Engineer: Which surface of the target does the binder cover?

Analyst: A mostly helical face of an Hpt domain-containing protein from the Terrabacteria group, including its last helix and nearby loops. Nothing is measured in a lab: structures are predicted, and each effect is judged by the model's interface score.

Engineer: The binder is a nanobody, and both chains are numbered sequentially.

Target: MIVLDELKVVDVSFALDLIGGNDQIYHKVVAVFLENQSHLIEEIEKKLEEDMDEVRILVHTCKGISKNLGSVQLYEVSRLFEDAIIKRNHDLISRYFKQFSSIFSQVLKELKIIQMQNN

Starting binder: DVQLVESGGGLVHPGGSLRLSCAASGRGFSTLDFGWFRQAPGKDREFVAAISGSDGSTYYADSVQGRFTISRDNDKNSVYLQMNSLKPEDTAVYYCAALEIHRGPDENKVKSYWGRGTQVTVSS

The first trial is L99→E in CDR3. What follows from changing a leucine that rests against target K112, Q115 and M116?

Analyst: It ranks far worse, with no reliable binding arrangement. Burying a charge beside the target's methionine is probably costly.

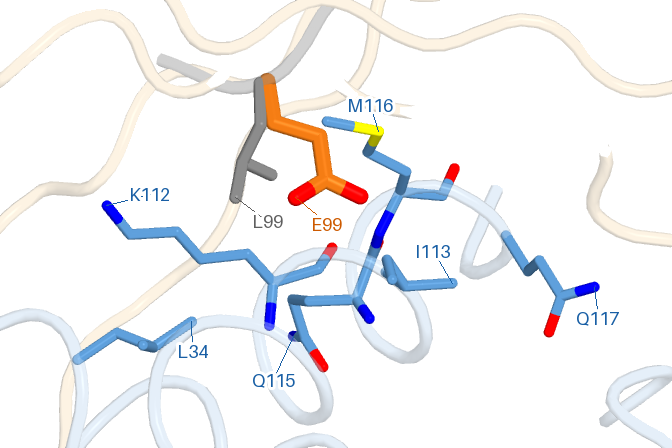
L99→E near target K112, Q115 and M116, with old side chains gray, new ones orange and target residues blue. In every panel, a dashed line is a polar contact in that particular model; the text counts only contacts that most of the models share.

Engineer: What about F34→S, L99→F and R103→Y? F34 grazes target M116, L99 sits as before, and R103 hydrogen-bonds to the backbone of target E35.

Analyst: The calculation strongly disfavors them, and the binder cannot be placed with confidence. Phenylalanine may crowd the leucine's site, though any of these edits could be responsible.

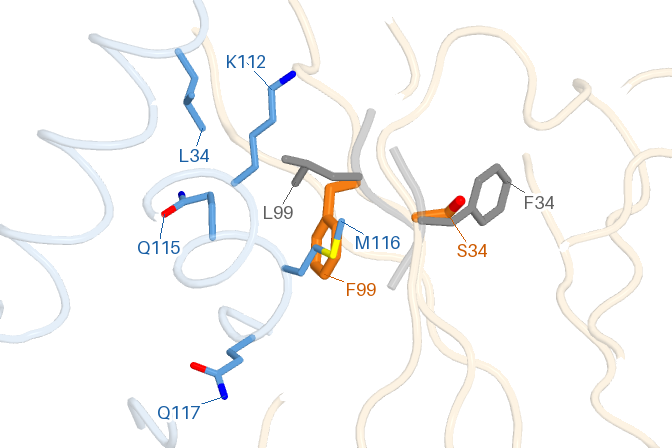
L99→F and F34→S near target K112, Q115 and M116.

Engineer: And the binder's K109→S? That CDR3 lysine only brushes target E35.

Analyst: Predicted affinity rises, making this the incumbent. Serine also just brushes E35, but binder A61 now meets target E6, I101 meets target K112, and V110 meets target L34. The smaller side chain may let the loop settle closer.

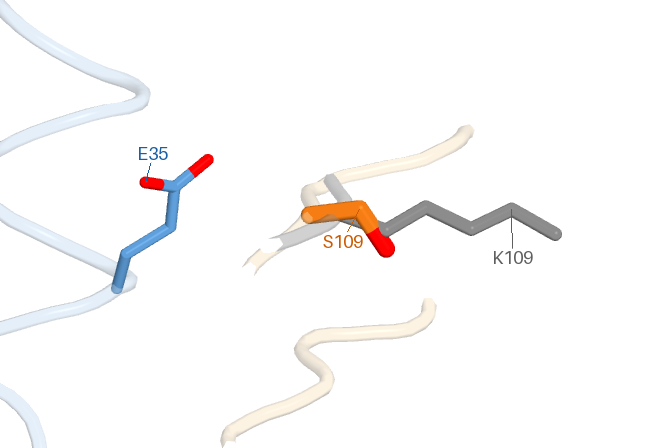
Binder K109→S beside target E35.

Engineer: How does H102→R fare, where the histidine has no lasting target contact?

Analyst: It ranks about level, so the incumbent stays. Arginine finds no steady partner either.

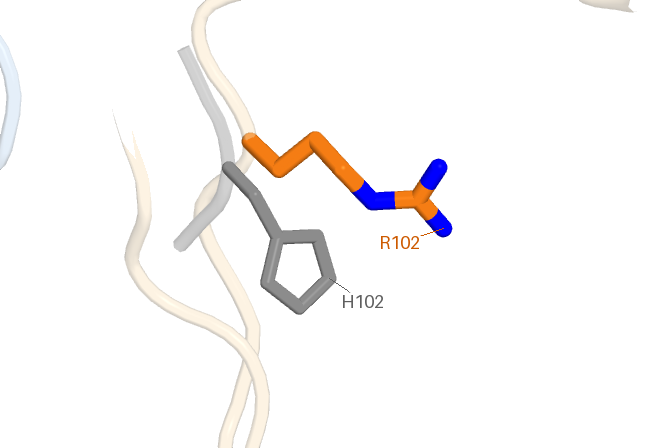
H102→R, with no target residue near enough to draw.

Engineer: Now combine T31→S, H102→R and R103→G. T31 and H102 lack steady contacts, while R103 lies against target E35 and H39 and bonds to the E35 backbone.

Analyst: That is inferior by the score. G103 hardly reaches E35, and although binder G104 and S109 gain hydrogen bonds to it, N108 and V110 lose their packing there. Since H102→R alone is neutral, removing R103 is the likeliest cause.

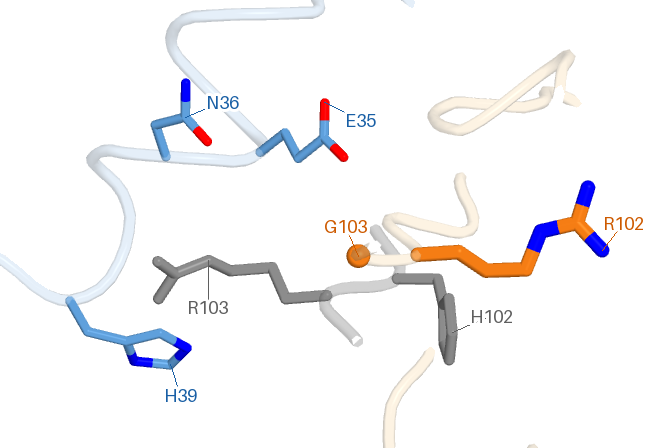
R103→G and H102→R near target E35, N36 and H39.

Engineer: What of D33→L in CDR1? The aspartate sits against target K112 in a salt bridge.

Analyst: It is expected to be a much weaker binder, and no dependable complex emerges. Leucine cannot pair with the lysine's charge, which suggests the bridge is an anchor.

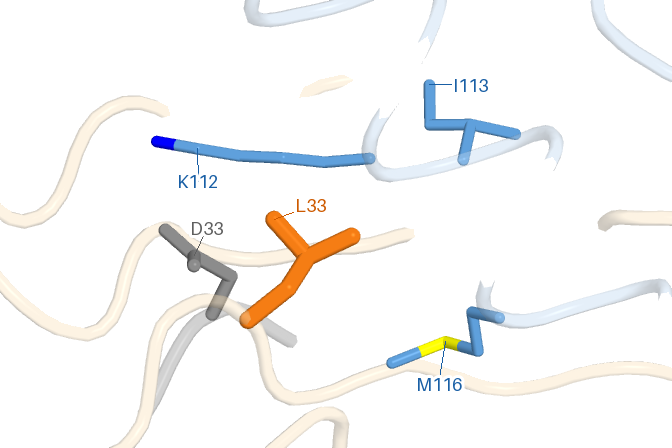
D33→L near target K112, I113 and M116.

Engineer: Take G35→A, Y59→F and L99→Q. G35 skims target M116, Y59 touches target I113 and bonds to the E6 backbone, and L99 lies against target K112, Q115 and M116.

Analyst: Predicted affinity falls sharply, leaving the binder's placement uncertain. Losing the tyrosine hydroxyl, making position 99 polar or crowding position 35 could each contribute.

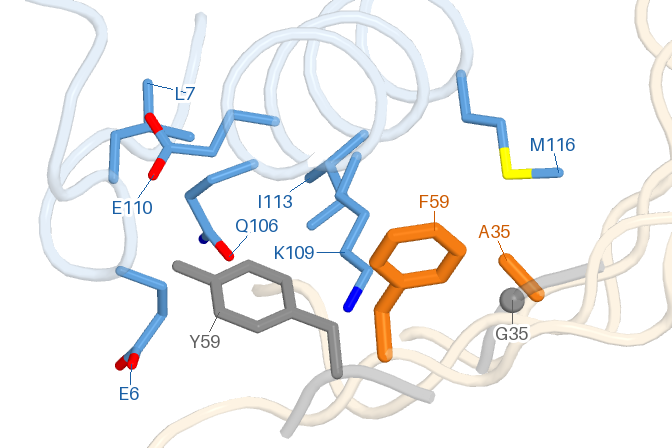
Y59→F and G35→A near target E6, I113 and M116.

Engineer: What happens with S54→Y, E107→N and V110→T? S54 in CDR2 grazes target K112, E107 has no steady partner, and V110 contacts target A31, L34 and E35.

Analyst: The set is superior by the score and becomes the incumbent. Y54 reaches target H39 and E42, hydrogen-bonding to the latter. T110 keeps A31 and bonds to target E35 through both backbone and side chain, while N107 stays unengaged. Hydroxyls plausibly suit these glutamates, but neither edit is isolated.

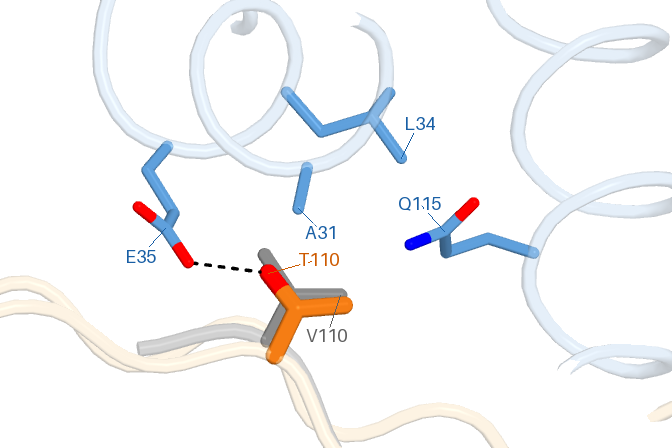
V110→T near target A31, L34 and E35.

Engineer: Consider S52→N, N108→L and S109→A. S52 brushes target K112, N108 touches target E35 and bonds to N36, and S109 skims E35.

Analyst: The variant ranks worse. N52 bonds to target K112 and A109 nestles against target A31 and E35, but L108 has no steady contact, and T110 loses its backbone bond to E35. Those lost polar links may outweigh the gains.

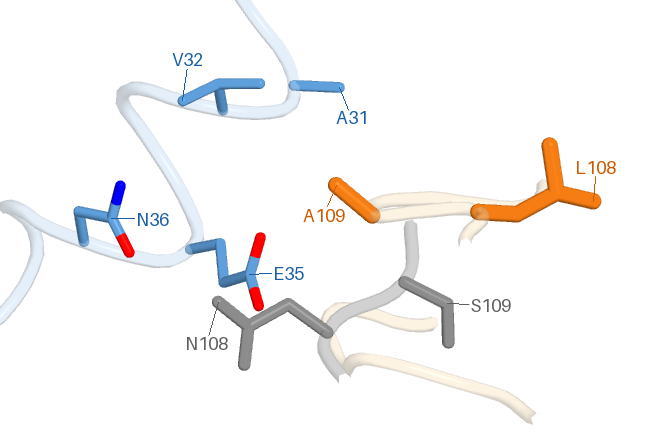
S109→A and N108→L near target A31, E35 and N36.

Engineer: And H102→R, G104→D and N108→R? H102 now grazes target E35, G104 has no steady contact, and N108 holds target E35 and N36.

Analyst: The calculation favors this set, which is carried forward. R108 keeps the E35 packing and the N36 bond, R102 only grazes, and D104 stays unengaged. The contacts do not explain the gain, though positive charge near E35 might help.

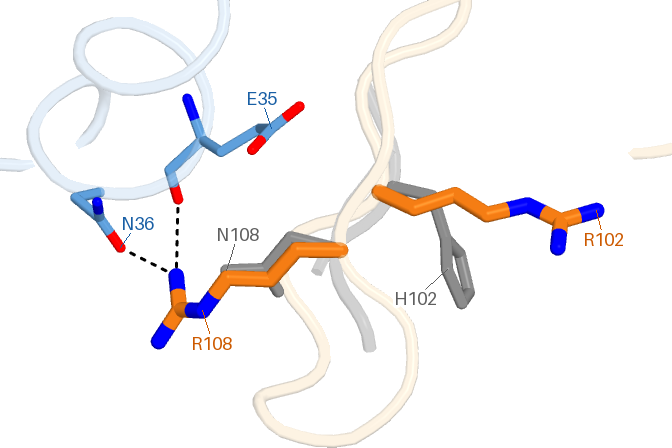
N108→R and H102→R near target E35 and N36.

Engineer: Does R102→S matter, with that arginine just brushing target E35?

Analyst: The score is essentially unchanged, and the incumbent keeps arginine. Serine brushes E35 too, so the previous gain probably owes little to position 102.

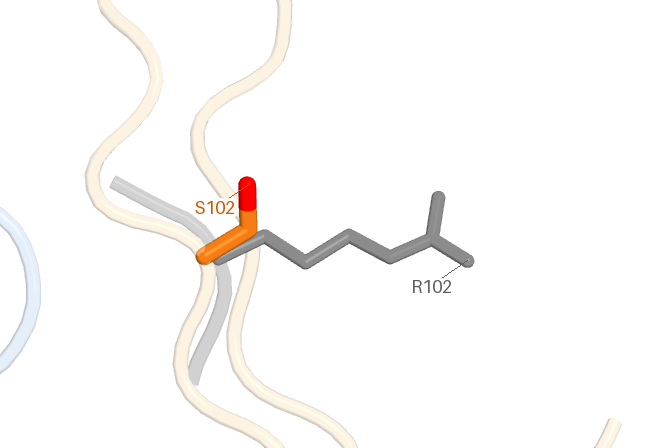
R102→S, with no target residue close enough to show.

Engineer: How about S57→Y, R103→K and R108→M? S57 skims target K109, R103 contacts target E35 and bonds to H39, and R108 contacts E35 and bonds to N36.

Analyst: They are far inferior by the score. Y57 finds no steady partner, K103 keeps only E35, and M108 shifts to target H27 and A31. T110 also loses its bonds to E35. Replacing the arginines seems to disrupt the loop's polar network.

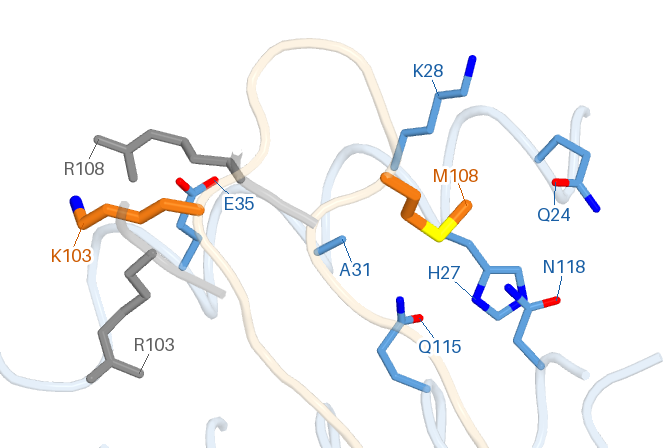
R108→M and R103→K near target H27, A31 and E35.

Engineer: What do A97→L, A98→V and S112→N do? Both alanines graze target M116, while binder S112 lies against it and bonds to the backbone of target M116 and N118.

Analyst: They rank much worse, without a trustworthy binding position. Every edit adds bulk, so crowding around M116 is plausible.

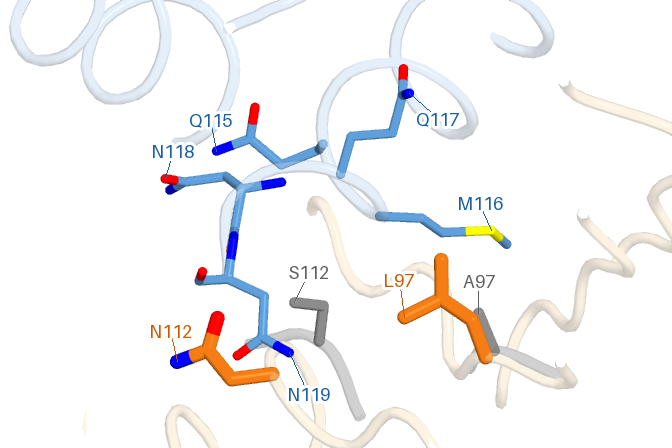
S112→N and A97→L near target M116, Q117 and N118.

Engineer: Take D33→E, S52→V and S109→G. D33 bridges to target K112, S52 brushes that lysine, and S109 brushes target E35.

Analyst: This is expected to be a weaker binder. E33 keeps the bridge, V52 meets target K109 and K112, and binder D55 and S57 engage target K109. However, F37 loses target I113, D62 its bridge to target K8, and R103 its bond to target H39. The binder may shift, trading away more useful contacts.

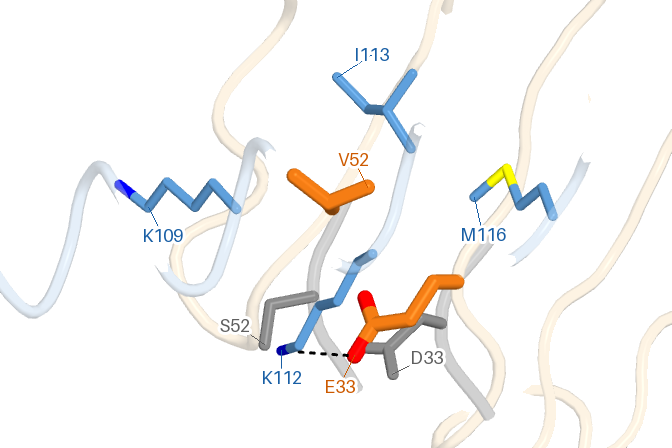
D33→E and S52→V near target K109, K112 and I113.

Engineer: And Y54→L, Y59→K and R103→G? Y54 holds target H39 and E42, and R103 holds target E35 and H39. Y59 lies across target K109, E110 and I113, bonding to Q106 and the E6 backbone.

Analyst: Predicted affinity falls steeply, and no convincing complex forms. Removing these large side chains together probably strips away too much packing and hydrogen bonding.

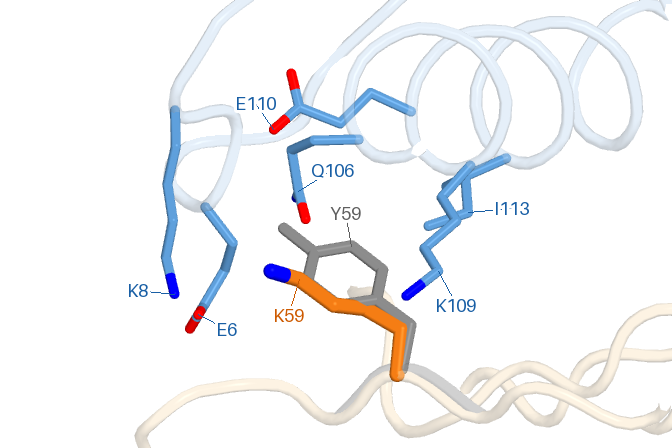
Y59→K near target E6, Q106, K109, E110 and I113.

Engineer: What about Y54→S, R103→G and T110→V? Y54 and R103 sit as just described, and T110 touches target A31 and bonds to E35.

Analyst: The calculation disfavors them. S54 has no steady contact, G103 hardly reaches target E35, and V110 packs against target A31, L34 and E35 without hydrogen bonds. This fits a preference for polar contacts on that helix, without separating the edits.

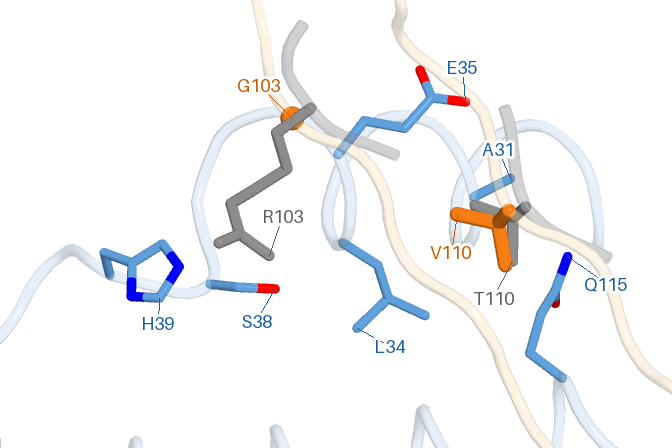
T110→V and R103→G near target A31, E35 and H39.

Engineer: Which design is best overall?

Analyst: The incumbent carrying S54→Y, H102→R, G104→D, E107→N, N108→R, K109→S and V110→T. It ranks far better than the start, with a confidently predicted interface.

Final binder: DVQLVESGGGLVHPGGSLRLSCAASGRGFSTLDFGWFRQAPGKDREFVAAISGYDGSTYYADSVQGRFTISRDNDKNSVYLQMNSLKPEDTAVYYCAALEIRRDPDNRSTKSYWGRGTQVTVSS

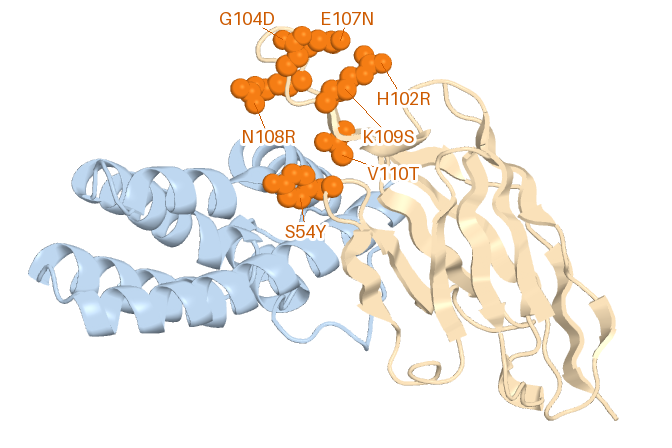
The whole final complex, with the target pale blue, the binder pale orange and changed side chains as orange spheres.

Engineer: So what does this target want from a binder?

Analyst: On the target's last helix, the predictions favor an acidic D33 against K112 and nonpolar packing from L99, F37 and F47 around I113 and M116. Binder Y59 supplies a ring and a hydroxyl, while small S112 and framework W114 bond to the target's backbone.

Along target E35, N36, H39 and E42, they favor hydrogen-bonding side chains: Y54, R103, R108 and T110, though their support comes from combined edits. Serine is preferred to lysine at binder position 109, and position 102 appears tolerant.

They disfavor glutamate at 99 and leucine at 33. Less certainly, they argue against added bulk near target M116, glycine at 103 and nonpolar side chains at 108.